Scientist: Which surface of the target does this binder cover?

Colleague: It covers a set of strands and neighbouring loops on TsaE, a tRNA threonylcarbamoyladenosine biosynthesis protein from an Elusimicrobiota bacterium. Every structure and binding outcome we discuss is inferred by computation, not observed in an experiment.

Scientist: The target sequence, possibly a single domain, is: MPPRRFTSRSEQKTMALAKKILDICMTKNIRLILLSGNLGSGKTVFVRGLAKAMGVKRPVKSPSFVLIQEYQGAKANLVHADLYRLDKAPDLEGIGLSEYLENPKNIVAIEWAEKLPPAWPIPAKTLTLSFHPGRTNNRRVIHIKTFPLLISKV

The starting design, a 69-residue minibinder, is: GPKEEFEEDIKILKLLVKLKDEMPNLVAEMLVMFFIKYSKWAESDDPSVRKLGETFLEKLDEAVEEINQ

Co-folded model of the target and the binder:
């Protein structure tokens, strides 16, 4: 089980956490990772750590004008969504986010998850990380929770 | 103030447990949003706000466990 509260003192520590989180996601069949926190809080460093642990070879960069970027990994694909620029496109069905979640080979990581519209369909299980500043530039505090989500159908 | 807001959110949290079958997507969304909100409170420089955040996160854990039953 991941710690509920994790203090990261470096990018290397944040990336090591990502490897541990990936192992948990694979073991528990969690395919949605929600990332919340301000600019510079470590969310994208965490996603780079996921990609490295998944064997992704391409450089991972935050999707700028494209909301979603897909990366092929060794055993699973990483789908990286960044909702920072989502102001007037609340219908995520138009960009295929739900379709990415339906593919069992995908692990979907969403930065700025607090921008998801109300009642957006959430899969059976999620893992949420909330990134907070520390007292120094090299410290971040990360709160982690798994949610065994409610399923509307049997 | 913060204590009043905390108390109202606790009442809502208890309601969410009861609504889990009727409104599952709303319940899931609100649990995630409460986690994000009170994780921020738990990192507050104000000790009274910090304690409220930590307490809420404990209650949130209990609520999620109850929902899983």
């Amino acid at each position: 089980m991941p710690p509920r509260r994790f203090t990261s003192r470096s990018e290397q520590k944040t990336m090591a956490l990502a490897k541990k989180i990936l192992d948990i996601c694979m073991t528990k069949n969690i395919r949605l990772i929600l990332l919340s926190g301000n600019l510079g809080s470590g969310k994208t460093v965490f996603v780079r750590g996921l990609a490295k642990a998944m064997g992704v070879k391409r450089p991972v960069k935050s999707p700028s004008f494209v909301l979603i970027q897909e990366y092929q990994g060794a055993k699973a694909n990483l789908v990286h969504a960044d909702l920072y620029r989502l102001d007037k496109a609340p219908d995520l069905e138009g960009i295929g986010l739900s379709e990415y979640l339906e593919n069992p080979k995908n692990i979907v990581a969403i930065e700025w998850a607090e921008k998801l519209p109300p009642a957006w369909p959430i899969p059976a299980k999620t893992l949420t990380l909330s990134f907070h500043p520390g007292r120094t530039n090299n410290r971040r505090v990360i709160h982690i929770k798994t949610f065994p989500l409610l399923i509307s159908k049997v | 103030g913060p204590k009043e807001e905390f108390e109202e959110d606790i009442k809502i949290l208890k309601l969410l447990v009861k609504l889990k079958d009727e409104m599952p997507n709303l319940v899931a969304e609100m649990l995630v949003m409460f986690f994000i909100k009170y994780s921020k409170w738990a990192e507050s420089d104000d000790p009274s706000v910090r304690k409220l955040g930590e307490t809420f996160l404990e209650k949130l854990d209990e609520a999620v466990e109850e929902i899983n039953q």

How do the two meet?

Colleague: The binder's second helix lies across the strands, with its third helix alongside. Each round mutates the current lead, initially the starting design, and a variant replaces it only by doing better in the prediction.

Scientist: The first round makes K20→R, P24→Y and V64→I in the binder. What happens?

Colleague: Predicted binding is far weaker. R20 in the first helix only grazes the target's V154. Y24 keeps the target's L150 but trades S152 for I151, while I64 retains target F147 and P148 and loses K145. These modest shifts don't readily explain so large a drop.

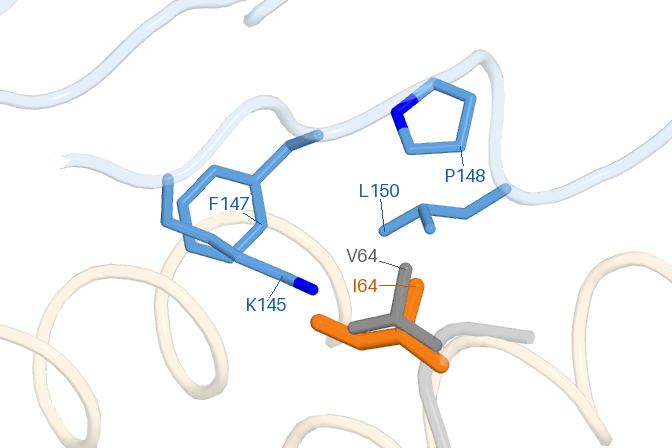
V64→I near target K145, F147 and P148, with the old side chain gray, the new one orange and target residues blue. These views use one predicted model apiece and draw its polar contacts as dashes; a bond that most other predictions lack is treated as absent in the text.

Scientist: What about A28→S with S39→L, both in the second helix?

Colleague: That pair underperforms badly in silico, and no reliable bound arrangement emerges. A28 rested against target L149, and S39 against target H143. Leucine may crowd a spot that suits a small residue, but either mutation could be responsible.

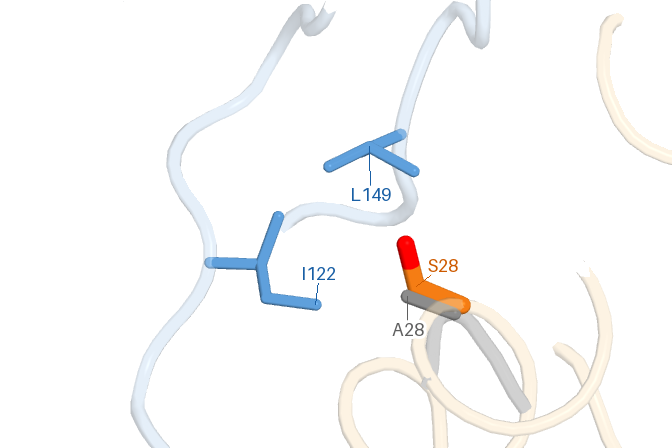
A28→S, overlaid on the earlier pose, near target I122 and L149.

Scientist: Next come V32→R, F35→T and D61→A.

Colleague: The variant is far inferior by the score, and its placement is uncertain. V32 touched target L34 and F147, F35 lay across T128, H143, I144, K145 and F147, and D61 formed salt bridges with target R4 and K145. Disrupting hydrophobic packing and charge pairing together plausibly removes much of the grip.

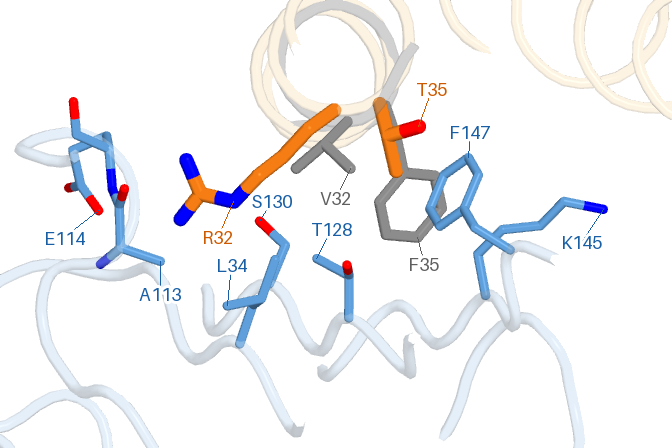
V32→R and F35→T, overlaid on the earlier pose, near target L34, T128 and F147.

Scientist: How do V17→I, A28→Q and M33→Q fare?

Colleague: They come out ahead in the prediction and form the new lead. Where A28 touched target L149, Q28 reaches I122 and L150 and hydrogen-bonds to the backbone of A124, P148 and L150. Position 17 stays clear of the target, and Q33 only brushes target E114, which methionine packed against. Binder E29 loses a backbone hydrogen bond to target A119. Q28's amide is the likeliest source of the gain, though it isn't isolated.

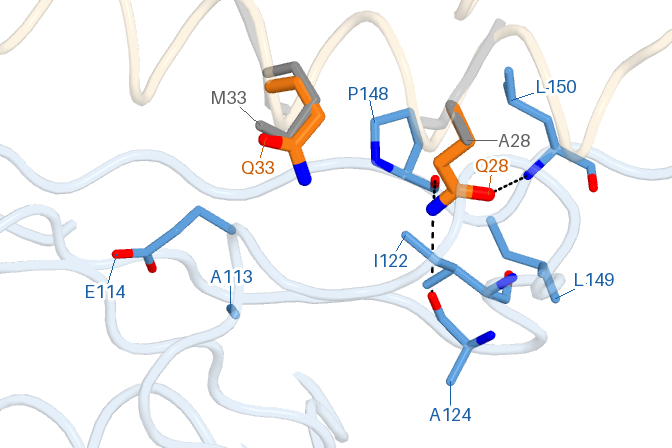
A28→Q and M33→Q near target E114, I122, A124, P148 and L150.

Scientist: And N25→S with V32→I?

Colleague: This variant outperforms the current lead in silico, so both mutations carry forward. The partners are unchanged: target P121 for position 25, and target L34 and F147 for position 32. Isoleucine's extra carbon may fill that hydrophobic patch better, but serine could also contribute.

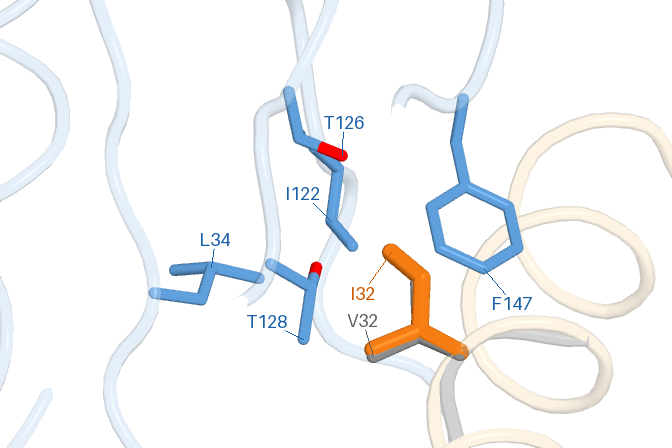
V32→I near target L34 and F147.

Scientist: Suppose the next round makes S25→N and Q28→A.

Colleague: Predicted binding is weaker, so the lead stands. N25 leaves target P121, and A28 only skims I122 and L149, with no amide to bond to the target's backbone. Binder P24, I36 and I67 also lose contacts. That fits an anchoring role for Q28, although both positions reverted together.

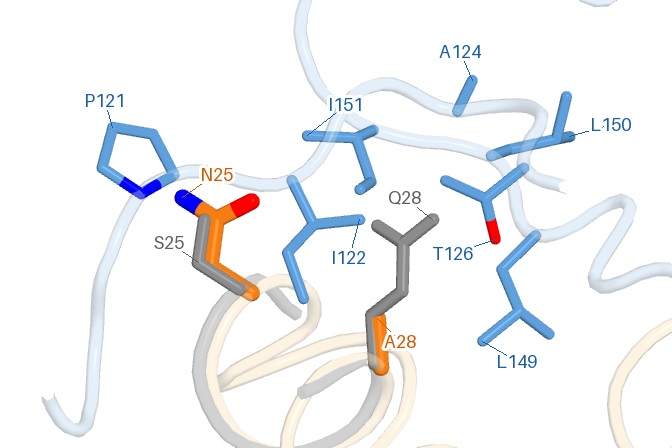
Q28→A and S25→N near target P121, I122, A124 and L150.

Scientist: What do D21→T and E43→K do?

Colleague: They fall far behind in the prediction, with no dependable pose. D21 touched target K153. E43, in the second helix, paired with target R5, hydrogen-bonded to H143 and lay against H132 and V141. Lysine would bring a positive charge toward that arginine, a likely source of repulsion.

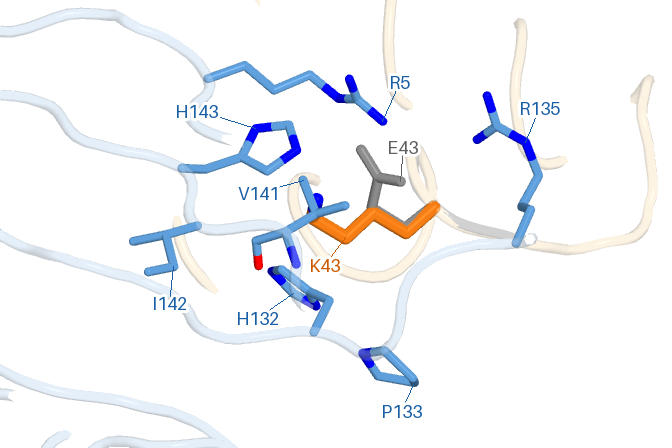
E43→K, overlaid on the earlier pose, near target R5, H132 and H143.

Scientist: Then F35→K together with K40→N?

Colleague: By the score this is much inferior, and the binder can't be placed reliably. K40 hardly reached target H132, whereas F35 covered the strands around T128 and F147. Exchanging that broad ring for a flexible, charged chain is the more probable cause.

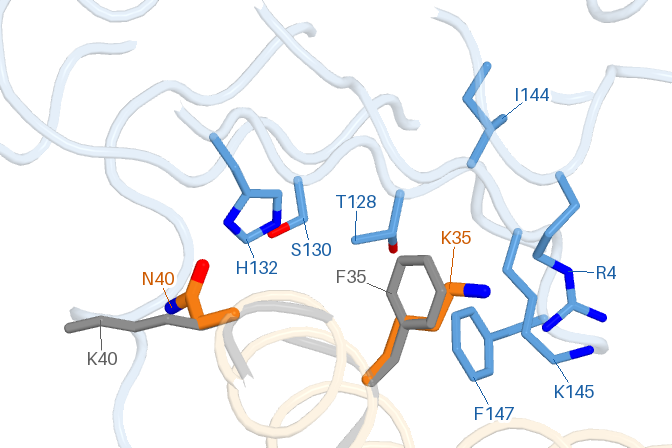
F35→K and K40→N, overlaid on the earlier pose, near target T128, H132 and F147.

Scientist: Another round combines L31→Y, S39→K and K40→N.

Colleague: It underperforms heavily in silico, leaving the binding mode unresolved. L31 sat against target F147 and S39 against target H143. Both replacements are larger and might not fit, though K40→N can't be cleared of blame.

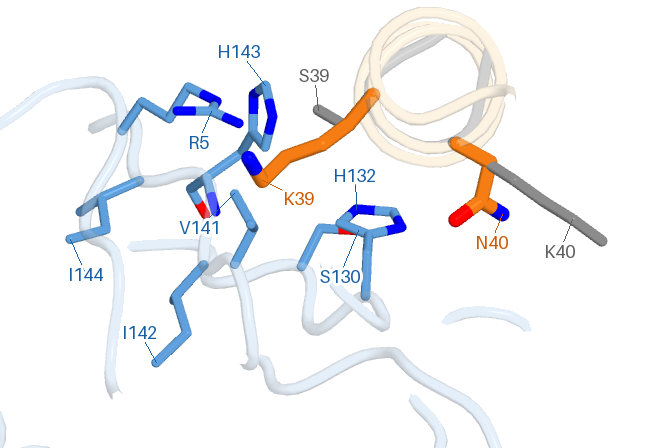
S39→K and K40→N, overlaid on the earlier pose, near target H132 and H143.

Scientist: Where do V27→G and I36→Q leave things?

Colleague: Far behind the current lead in the prediction, with no trustworthy pose. Binder V27 contacted target L150, and binder I36 contacted the target's S36 and E114. Glycine removes a side chain and tends to loosen helices, while glutamine makes a nonpolar contact polar. Either could matter.

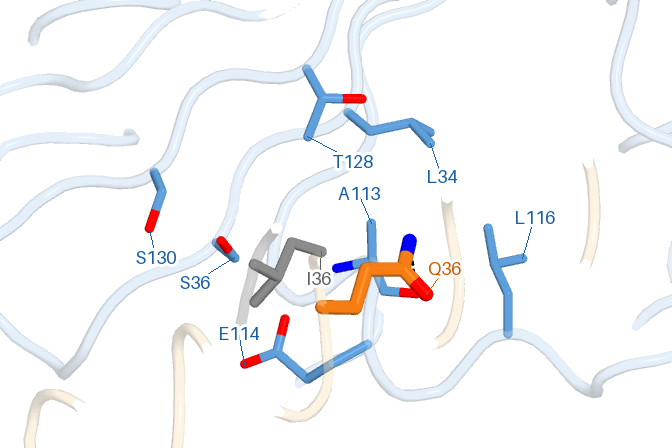
Binder I36→Q near the target's L34, S36 and E114.

Scientist: What follows from E43→Q and N68→T?

Colleague: Predicted binding is much weaker, and the binder shifts. Q43 leaves the target's R5 and H143 for W112 and E114. T68, in the third helix, moves from target P148 to L149 and hydrogen-bonds to R4. Binder P24, S25 and V27 lose contacts, though others form elsewhere. Glutamine is nearly glutamate's shape, so the charge may help fix the helix in place.

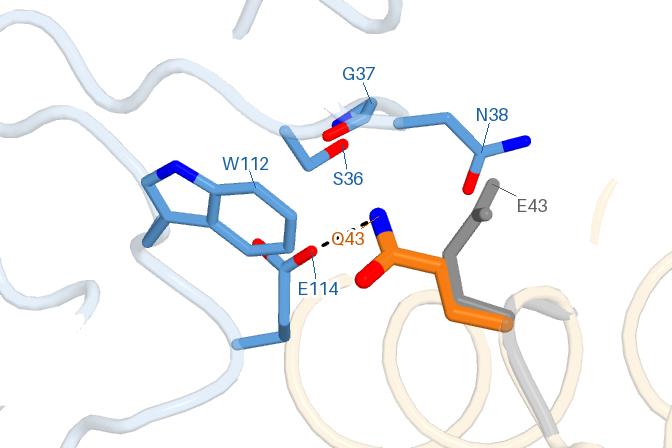
E43→Q near target W112 and E114, with the old binder overlaid on the new pose.

Scientist: Take I32→V, Q33→M and F35→K.

Colleague: That set is far inferior by the score, without a convincing placement. Valine and methionine restore starting residues that were compatible with a bound pose near target L34 and E114. Suspicion therefore falls again on lysine replacing the ring that covers the strands.

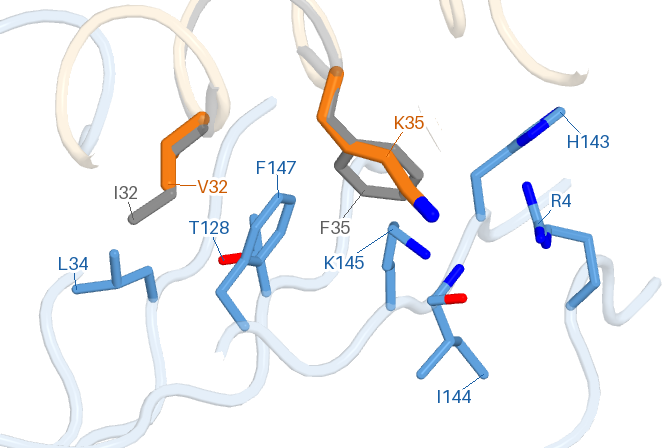
F35→K and I32→V, overlaid on the earlier pose, near target L34, T128 and F147.

Scientist: How about K20→I, S39→A and N68→P?

Colleague: The variant comes out well behind in the prediction, and its position is undetermined. K20 grazed target I151, S39 met H143 and N68 met P148. Alanine drops serine's hydroxyl, and proline may distort the third helix's end, but these contacts don't identify a cause.

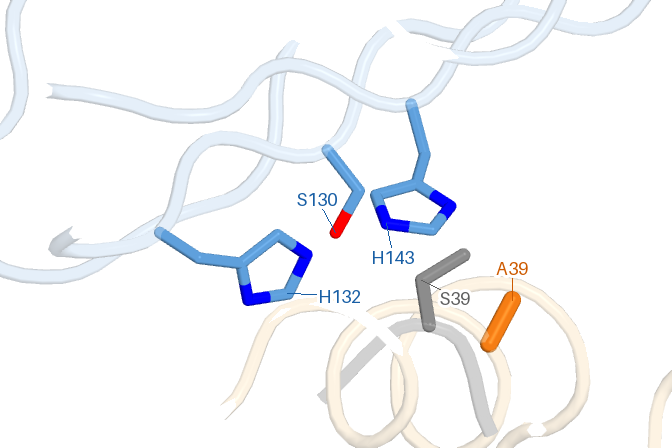
S39→A, overlaid on the earlier pose, near target H132 and H143.

Scientist: And if the mutations are I32→M and D61→H?

Colleague: Predicted binding is far weaker, with no settled pose. Methionine is hydrophobic but longer and more flexible than isoleucine, so it may fit target L34 and F147 less well. Histidine removes the negative charge that paired with target R4 and K145.

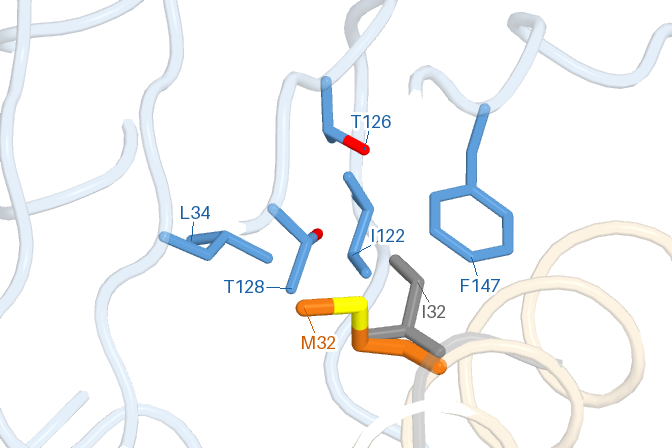
I32→M, overlaid on the earlier pose, near target L34 and F147.

Scientist: What is the result of E29→Y with D61→E?

Colleague: It is superior by the score and becomes the current lead. E29 only skirted the target loop, whereas Y29 lies against P117 and P118, and aromatic rings often stack well on prolines. E61 keeps the salt bridges to target R4 and K145 and adds packing against R4, probably through its longer reach. The credit may be shared.

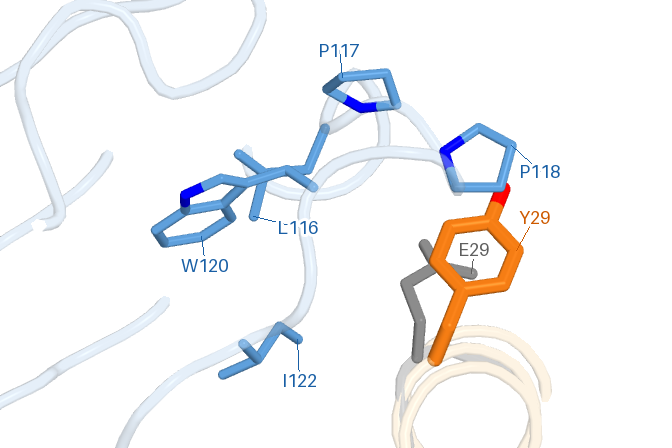
E29→Y near target P117 and P118.

Scientist: Now I36→V, A42→L and E43→A.

Colleague: These underperform by a wide margin in silico. Binder V36 keeps the target's S36 but loses E114, while L42 settles against target H143, which alanine only grazed. A43 gives up the salt bridges to target R5 and now also R135, plus the H143 hydrogen bond. Leucine's added packing apparently can't compensate.

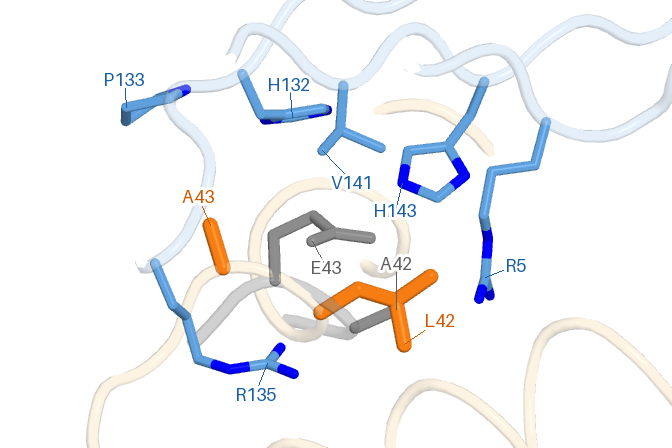
E43→A and A42→L near target R5, R135 and H143.

Scientist: What comes of Q28→A and Y29→D?

Colleague: The prediction puts them far behind, with no credible bound arrangement. Alanine can't make Q28's hydrogen bonds to the target backbone at A124 and P148, and aspartate offers little surface to target P117 and P118. Both changes probably loosen the hold on these loops.

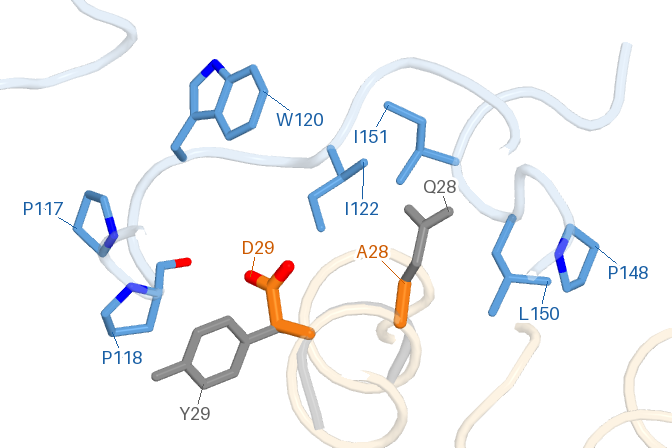
Q28→A and Y29→D, overlaid on the earlier pose, near target P117, P118 and P148.

Scientist: Consider F35→Y with E43→R.

Colleague: Predicted binding is much weaker, and the pose is unreliable. Arginine would face target R5 and R135, replacing attraction with repulsion. Tyrosine keeps the ring over the strands but adds a hydroxyl, whose effect can't be separated from the charge reversal.

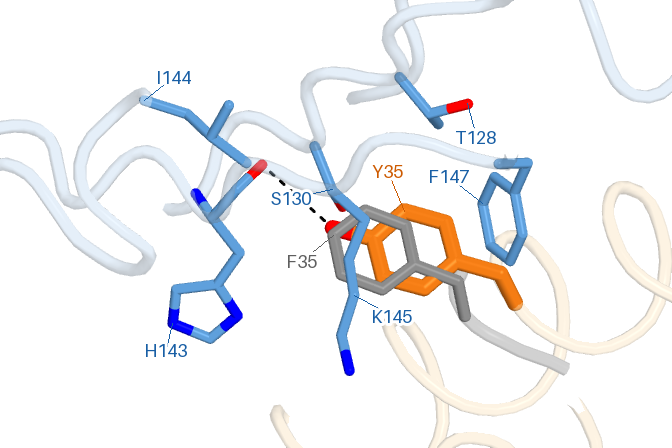
F35→Y near target T128, H143, K145 and F147.

Scientist: And Q28→L with I32→W?

Colleague: This pair is far inferior by the score, with no clear placement. Leucine can't hydrogen-bond to the target backbone as Q28 does, and tryptophan may be too bulky for the space beside target L34 and F147.

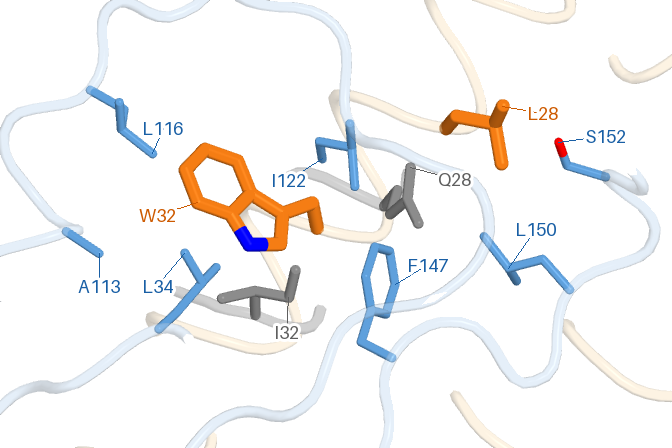
Q28→L and I32→W near target L34, I122, F147 and L150.

Scientist: Which design is best overall?

Colleague: The lead carrying V17→I, N25→S, A28→Q, E29→Y, V32→I, M33→Q and D61→E. It far outperforms the start in silico, and its interface is modelled with confidence. Its sequence is: GPKEEFEEDIKILKLLIKLKDEMPSLVQYMLIQFFIKYSKWAESDDPSVRKLGETFLEKLEEAVEEINQ

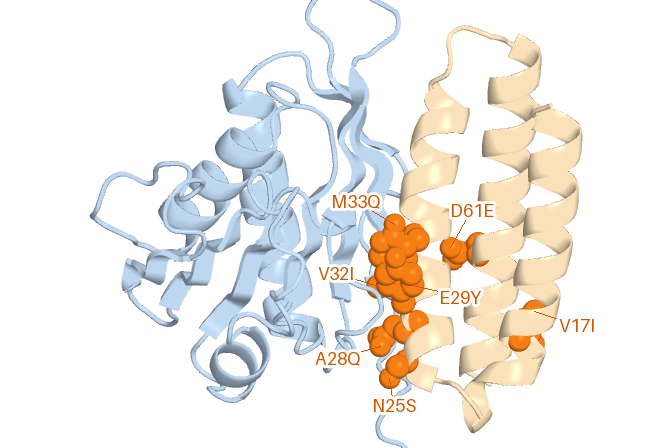
The final complex, with the target pale blue, the binder pale orange and side chains differing from the start as orange spheres.

Scientist: So what does this target want from a binder?

Colleague: The predictions favor a hydrophobic centre flanked by acidic residues. Binder F35 covers the strands, L31 and I32 meet target F147, and I36 sits beside them. E43 pairs with target R5 and R135, and E61 with R4 and K145. At the loops, they favor a glutamine at binder position 28 to hydrogen-bond to the backbone, a tyrosine at 29 against the prolines, and nonpolar P24 and V27 against target L150.

They disfavor variants that lose the negative charge at binder position 43 or 61, put a positive charge at 32 or 35, enlarge 32 beyond isoleucine, replace the serine at 39 or remove the amide at 28. Since mutations always come in groups, each preference remains an inference.